# Side-chain substitutions in a minibinder for a MarR family regulator

The target is a DNA-binding MarR family transcriptional regulator from Bacillales.

Target sequence: MNNSFSSQNNQQLVCIREMLQILIRRFGLLQKEGAECCGLTLVQSHVLYEINRLGNPSLNDVANVLGLDKSTLSRHVQGLVEQGLIERRQSTTDRRYVELILTEQGKKYEDQISNQMITYLDEIMSHIPEEKRDQVNESINLLLKAMKNSSCC

Starting binder sequence: HMSPKEKAKKRIRKAFRKMMAPDMERARALLKEARKLKKQGPGNAAKAQKLLDESNDTMFKVKKMNAIMEEMLAALD

Modelled complex:
Amino acid sequence: MNNSFSSQNNQQLVCIREMLQILIRRFGLLQKEGAECCGLTLVQSHVLYEINRLGNPSLNDVANVLGLDKSTLSRHVQGLVEQGLIERRQSTTDRRYVELILTEQGKKYEDQISNQMITYLDEIMSHIPEEKRDQVNESINLLLKAMKNSSCC
Amino acid sequence: HMSPKEKAKKRIRKAFRKMMAPDMERARALLKEARKLKKQGPGNAAKAQKLLDESNDTMFKVKKMNAIMEEMLAALD
Repeated sequence: MNNSFSSQNNQQLVCIREMLQILIRRFGLLQKEGAECCGLTLVQSHVLYEINRLGNPSLNDVANVLGLDKSTLSRHVQGLVEQGLIERRQSTTDRRYVELILTEQGKKYEDQISNQMITYLDEIMSHIPEEKRDQVNESINLLLKAMKNSSCC
Repeated sequence: HMSPKEKAKKRIRKAFRKMMAPDMERARALLKEARKLKKQGPGNAAKAQKLLDESNDTMFKVKKMNAIMEEMLAALD
């Protein structure tokens, strides 16, 4: 494929970068608000989310996903254990492996935060014509797939 | 040129979105009211929590409808 640089391609990429910066900032504000409504910090809410999503991960697994060093995450995890929102459990399939598990209260808080995020996204999507909403989903999935296949990500 | 299978899936998704829309709007309205009460001071904490719990219960209903939709879509594959 012969694809030379052009000013149109450069301007498209600059616009995409700007849109992503705005999207990341706006979504981050929603995430912060959702966590605060439940009396949690943003980082605490992210830890609960990833434990639920990853299915009883190790501390290292969560640290890698969140981009935090292990000692920093360990302090957040200990705080959540002390609050009764998560617990540590030795794996039944690999005794060297310690799992992080949501307690019943942790599941309740994660559900409340997740449900708040879904209602915000629903309201945002309501401003998009119904016939275009599937196109938005498809476009986001395409970008995520491209990022996953990229060597830089 | 959508296949009959793709057309059926699109109709199913549209019908479920329509059925879930009132509950989604109600859950969001409850959250907005709960936040307003929390900003007014700690004297409203119990009322705000009750609204948050009701919003979460409403979303449980939405999640059940979504699970049914996903089963119907999977049956078409």

Every structure here, and every gain, loss or tie, is computed rather than measured.

## The helix faces around target T119

Once R28D is made, the binder is predicted to grip the target more loosely than the starting design, which remains the template for further substitutions. On binder helix 1, R28 forms a salt bridge with target D122, hydrogen-bonds to the backbone of T119 and rests against T119 and E123. The variant cannot be placed reliably, plausibly because aspartate brings a negative charge to an acidic patch.

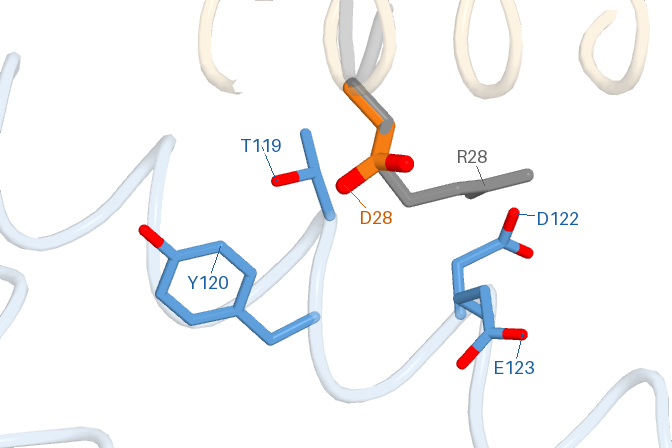
R28D overlaid on the template's pose, with the old side chain in gray, the new one in orange and target T119, Y120, D122 and E123 in blue. Here and below, any dashes link polar atoms that lie close in one sampled model; a bond that most other predictions lack is treated as absent in the text.

With M59F, the modelled binder holds the target more loosely, so the template stands. M59, on binder helix 2, lies against target N115, I118 and T119. The phenylalanine design has no dependable binding mode, and its rigid ring may fit this surface less readily than a flexible methionine.

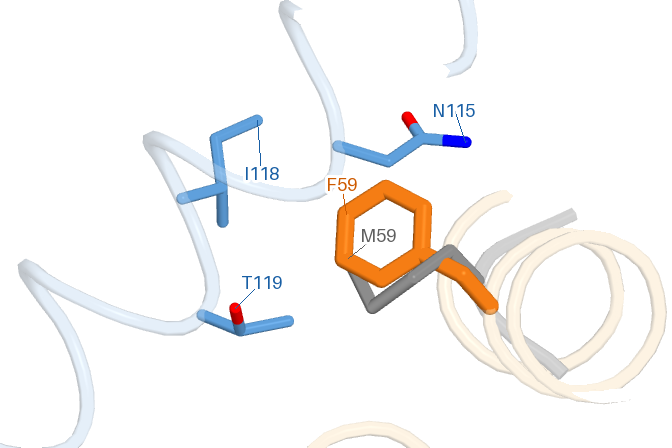
M59F beside target N115, I118 and T119.

My read on M24L, R28E and L31A together is a loss in predicted affinity, and none is kept. In the template, binder M24 contacts target I118 and D122, while binder L31 covers target Q116 and T119. The variant's position is uncertain. Charge reversal near target D122 and reduced nonpolar contact could both contribute.

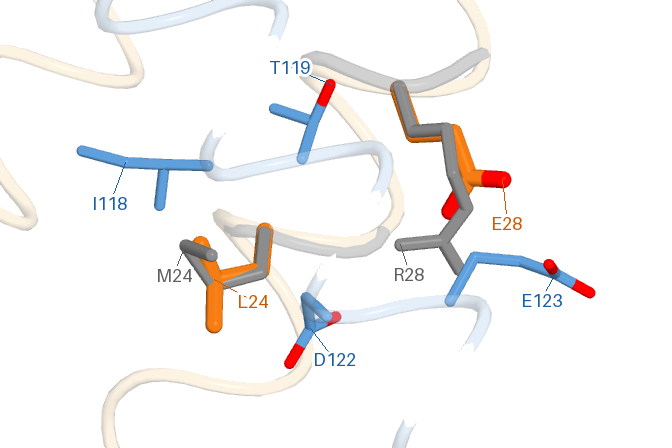
R28E and M24L overlaid on the template's pose, with target I118, T119, D122 and E123.

## The edge at target C37 and the neighboring core

I'd call K38M neutral for predicted binding, and the template keeps its lysine. Binder K38, late in helix 1, donates a hydrogen bond to the backbone of target C37. Methionine cannot do this but leans against C37 instead, apparently an even trade.

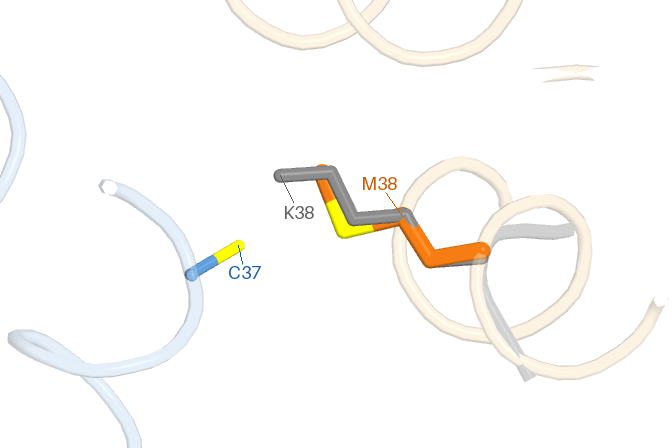
K38M beside target C37.

Once R28P, L31R and M59Q are made, the binder is expected to grip more loosely, so the template is unchanged. The original side chains all meet target T119, and no clear docking emerges without them. Proline can distort a helix and cannot pair with target D122, while arginine and glutamine make nonpolar contact sites polar. Their separate effects are unresolved.

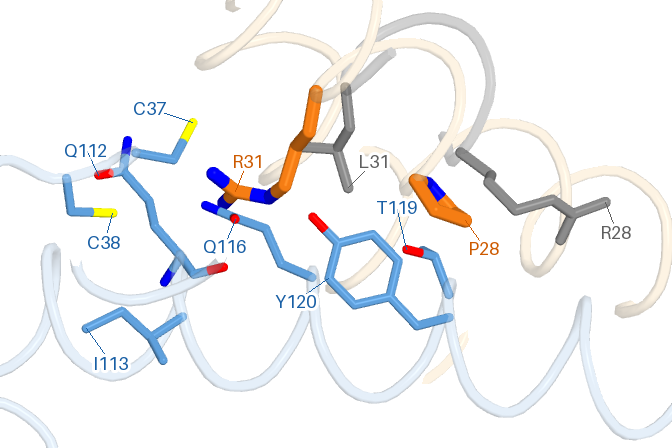
R28P and L31R overlaid on the template's pose, with target residues including C37, Q116, T119 and Y120.

With K38Q, the binder is predicted to bind more tightly, and this design becomes the template. Glutamine preserves the hydrogen bond to the backbone of target C37, while binder R35 loses its bond to target Q116. These contacts do not explain the gain. Since methionine only ties with lysine, the benefit may lie in shedding the charge while keeping the hydrogen bond.

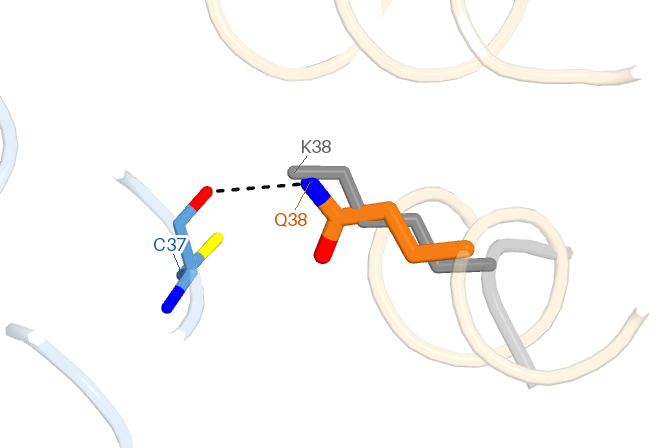
K38Q beside target C37.

My read on M59F in the Q38 template is a drop in computed affinity, so methionine stays. Its contacts with target N115, I118 and T119 again give way to an uncertain placement. The change at binder position 38 does not appear to help accommodate the ring.

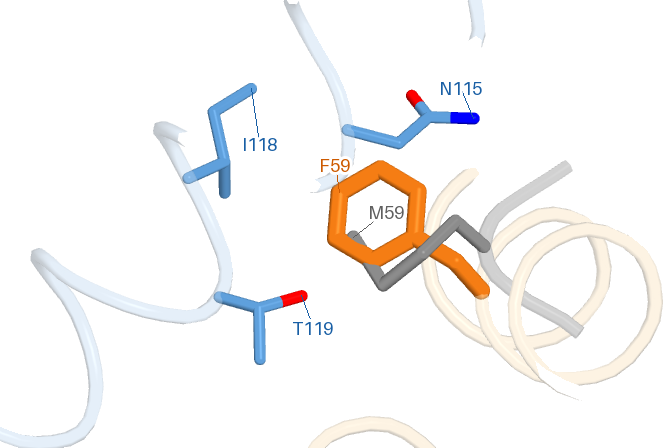
M59F with target N115, I118 and T119.

## The target's acidic patches

I'd call the combination of K14R, R28D and L31A a heavy loser for predicted binding, and it is dropped. Binder K14 only grazes target E130, whereas R28 pairs with target D122 and L31 now sits against target Q116 and Y120. The variant has no trustworthy pose. K14R conserves charge, making the other two substitutions the likelier causes.

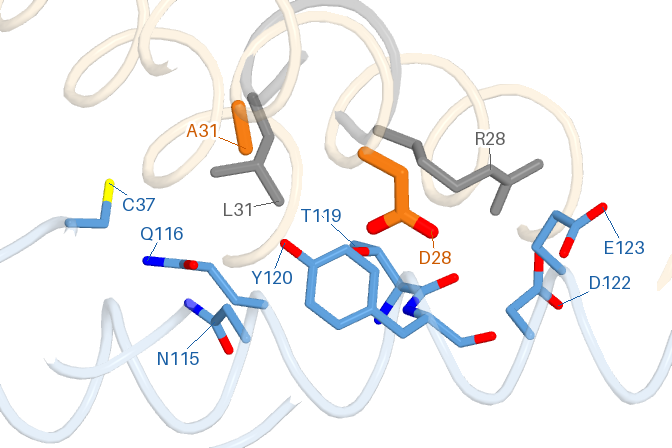
R28D and L31A overlaid on the template's pose, with target residues including Q116, T119, Y120, D122 and E123.

Once R28N, R35I and K63Q are made, the predicted grip is far looser than the template's, and the design is set aside. Binder R28 and R35, both on helix 1, form salt bridges with target D122 and E33 respectively, and K63 on helix 2 hydrogen-bonds to target N115. Removing these positive charges probably weakens attraction to an acidic surface, though the variant's contacts cannot be assigned.

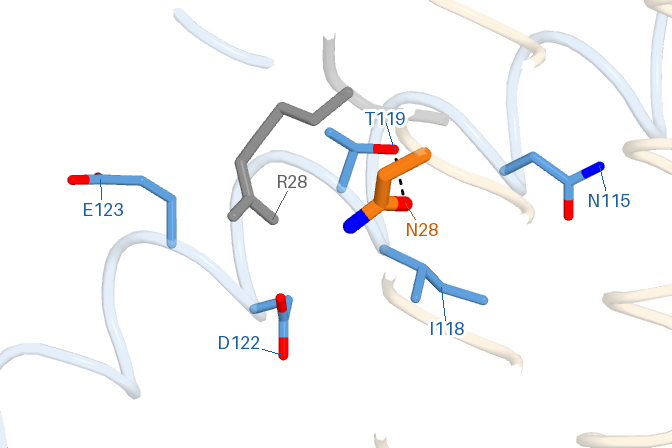
R28N with target N115, I118, T119, D122 and E123.

With R35E, L52F and N56S, the modelled binder binds far more loosely, and the template stands. Binder R35 pairs with target E33 and, along with L52 on helix 2, touches target C37. Binder N56 lies against target Q112 and hydrogen-bonds to N115. No convincing complex emerges for the variant. Repulsion from target E33 is a reasonable suspect, but the bulkier ring and shorter serine may also matter.

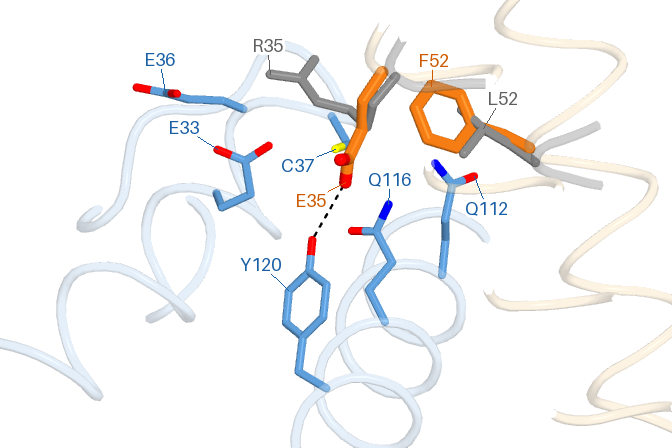
R35E and L52F with target E33, E36, C37, Q112, Q116 and Y120.

## Along target Q112, N115 and Q116

My read on S55Y is a large gain in predicted affinity, and it joins Q38 in the template. Binder S55, on helix 2, has no lasting contact with the target. Tyrosine reaches across to lie against target N115, Q116 and T119, hydrogen-bonding to T119 and to the backbone of N115 and Q116. It seems to fill unused space with a ring whose hydroxyl suits the polar surroundings.

Elsewhere, binder N56 gains a hydrogen bond to target Q112. The predicted improvement comes even though binder M24 leaves target I118, R28 loses its bond to the target T119 backbone, and D53 loses its salt bridge with target K108.

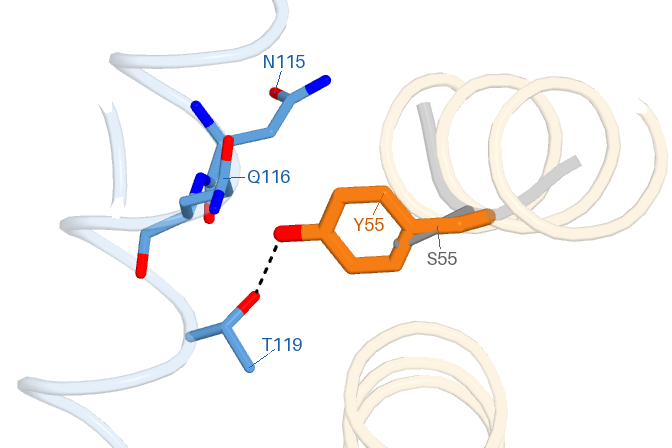
S55Y beside target N115, Q116 and T119.

I'd call K10N, R35D and N56Q together a major loser for modelled binding, and they are not carried forward. Binder R35 now forms salt bridges with target E33 and E36, whereas aspartate puts a like charge beside E33, probably the main cost. Binder L52 also loses contact with target C37. Q56 keeps the hydrogen bond to target N115 but not to Q112, and N10 gives up only a faint contact with target E131 and D134.

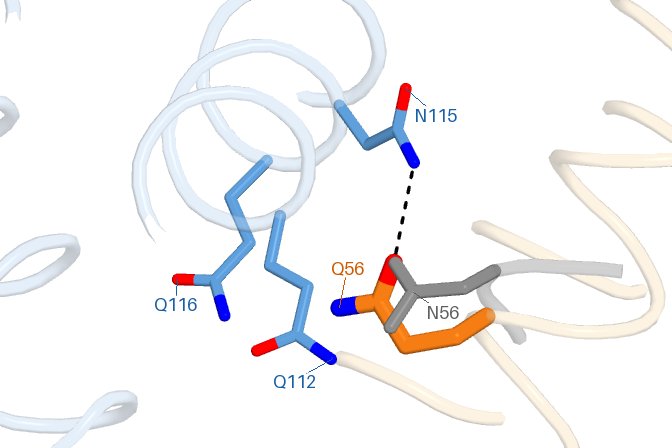
N56Q beside target Q112, N115 and Q116.

Once M59F is made in the Y55 template, the binder is expected to grip more loosely, so M59 is retained. The ring contacts target N115 and I118, as methionine does, but binder N56 and K63 both lose their hydrogen bonds to N115. This suggests that the ring disturbs its polar neighbors.

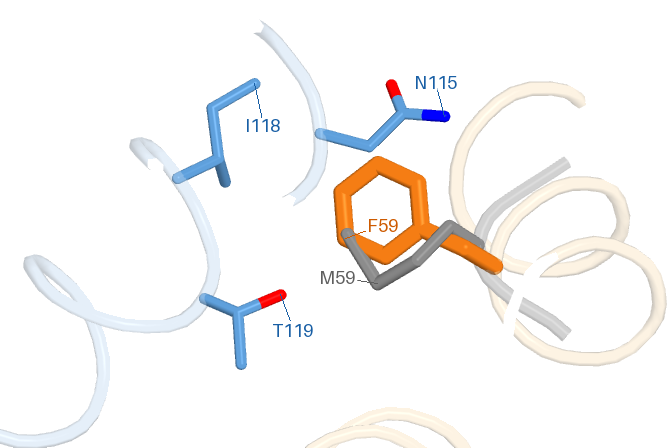
M59F near target N115, I118 and T119.

## The early turns of helix 1 and the central contacts

With R17Q, L31K and K63Q, the binder is predicted to bind far more loosely, and the template is kept. Binder R17 only brushes target E130, but L31 nestles among target Q116, T119 and Y120, and K63 pairs with target D111 while bonding to N115. The variant's placement is unreliable. Burying a charge at position 31 and losing the D111 salt bridge could each be costly.

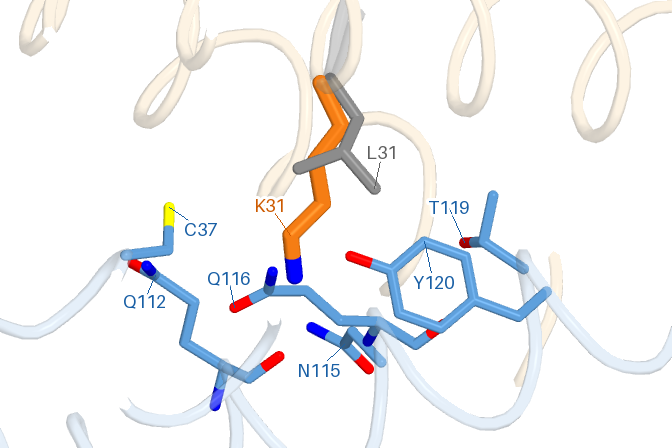
L31K overlaid on the template's pose, with target residues including Q116, T119 and Y120.

My read on K10A, M20R and R26K is a gain in computed affinity, and all three helix 1 substitutions enter the template. Alanine drops lysine's marginal contact with target E131 and D134. Binder R20 just reaches target D122, where methionine has no steady partner, and position 26 makes no stable contact either way. Binder Y55 also stops packing against target T119. A positive charge near D122 may help, but the contacts explain little, and no single substitution can take the credit.

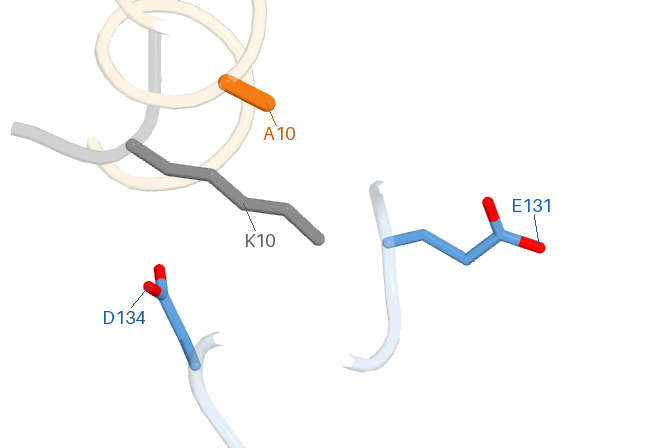
K10A with target E131 and D134.

I'd call M59F in this template a loser by a wide margin for predicted binding, and it is not adopted. Phenylalanine keeps the contacts with target N115 and I118, and binder R35 gains packing against target E33 and E36. However, binder N56 again loses its hydrogen bond to target N115, consistent with a ring that fits poorly here. The contacts do not explain why the penalty is larger.

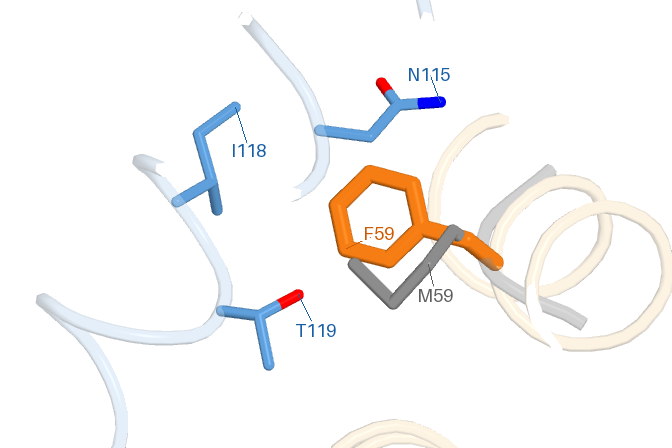
M59F alongside target N115, I118 and T119.

## The whole interface

The best design carries K10A, M20R, R26K, K38Q and S55Y. It is predicted to bind far better than the starting design, with a confidently modelled interface.

Final binder sequence: HMSPKEKAKARIRKAFRKMRAPDMEKARALLKEARKLQKQGPGNAAKAQKLLDEYNDTMFKVKKMNAIMEEMLAALD

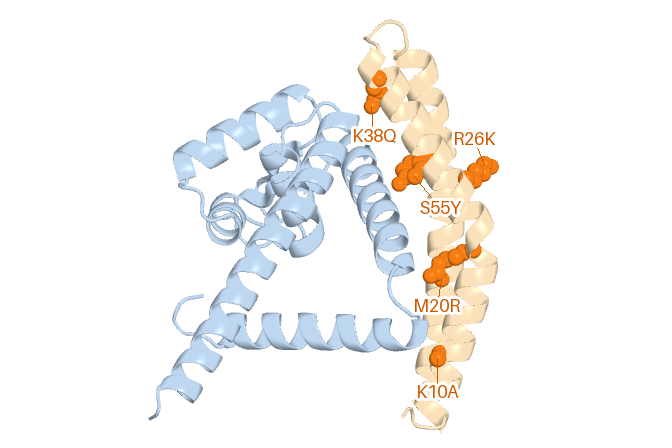
The final complex, with the target in pale blue, the binder in pale orange and side chains that differ from the start as orange spheres.

The predictions favor positive side chains opposite the target's acidic patches. Binder R28 pairs with target D122, R35 with E33 and E36, and K63 with D111. Binder R13, R17 and K39 add salt bridges to target D134, E130 and E33 respectively, although none is tested alone and R17 also lies near the like charge of target R133.

At the center, they favor nonpolar, nonaromatic side chains at binder M24, L31 and M59, and a tyrosine at 55 that both packs and hydrogen-bonds along the target helix at N115, Q116 and T119. Neutral amides suit binder position 56, facing target Q112 and N115, and position 38, facing the backbone of target C37, a residue that binder L52 also contacts.

The predictions argue most directly against aspartate at binder position 28 and phenylalanine at 59. With less certainty, because the evidence comes from combined substitutions, they also favor keeping the positive charges at 28, 35 and 63 and avoiding a small or charged residue at 31.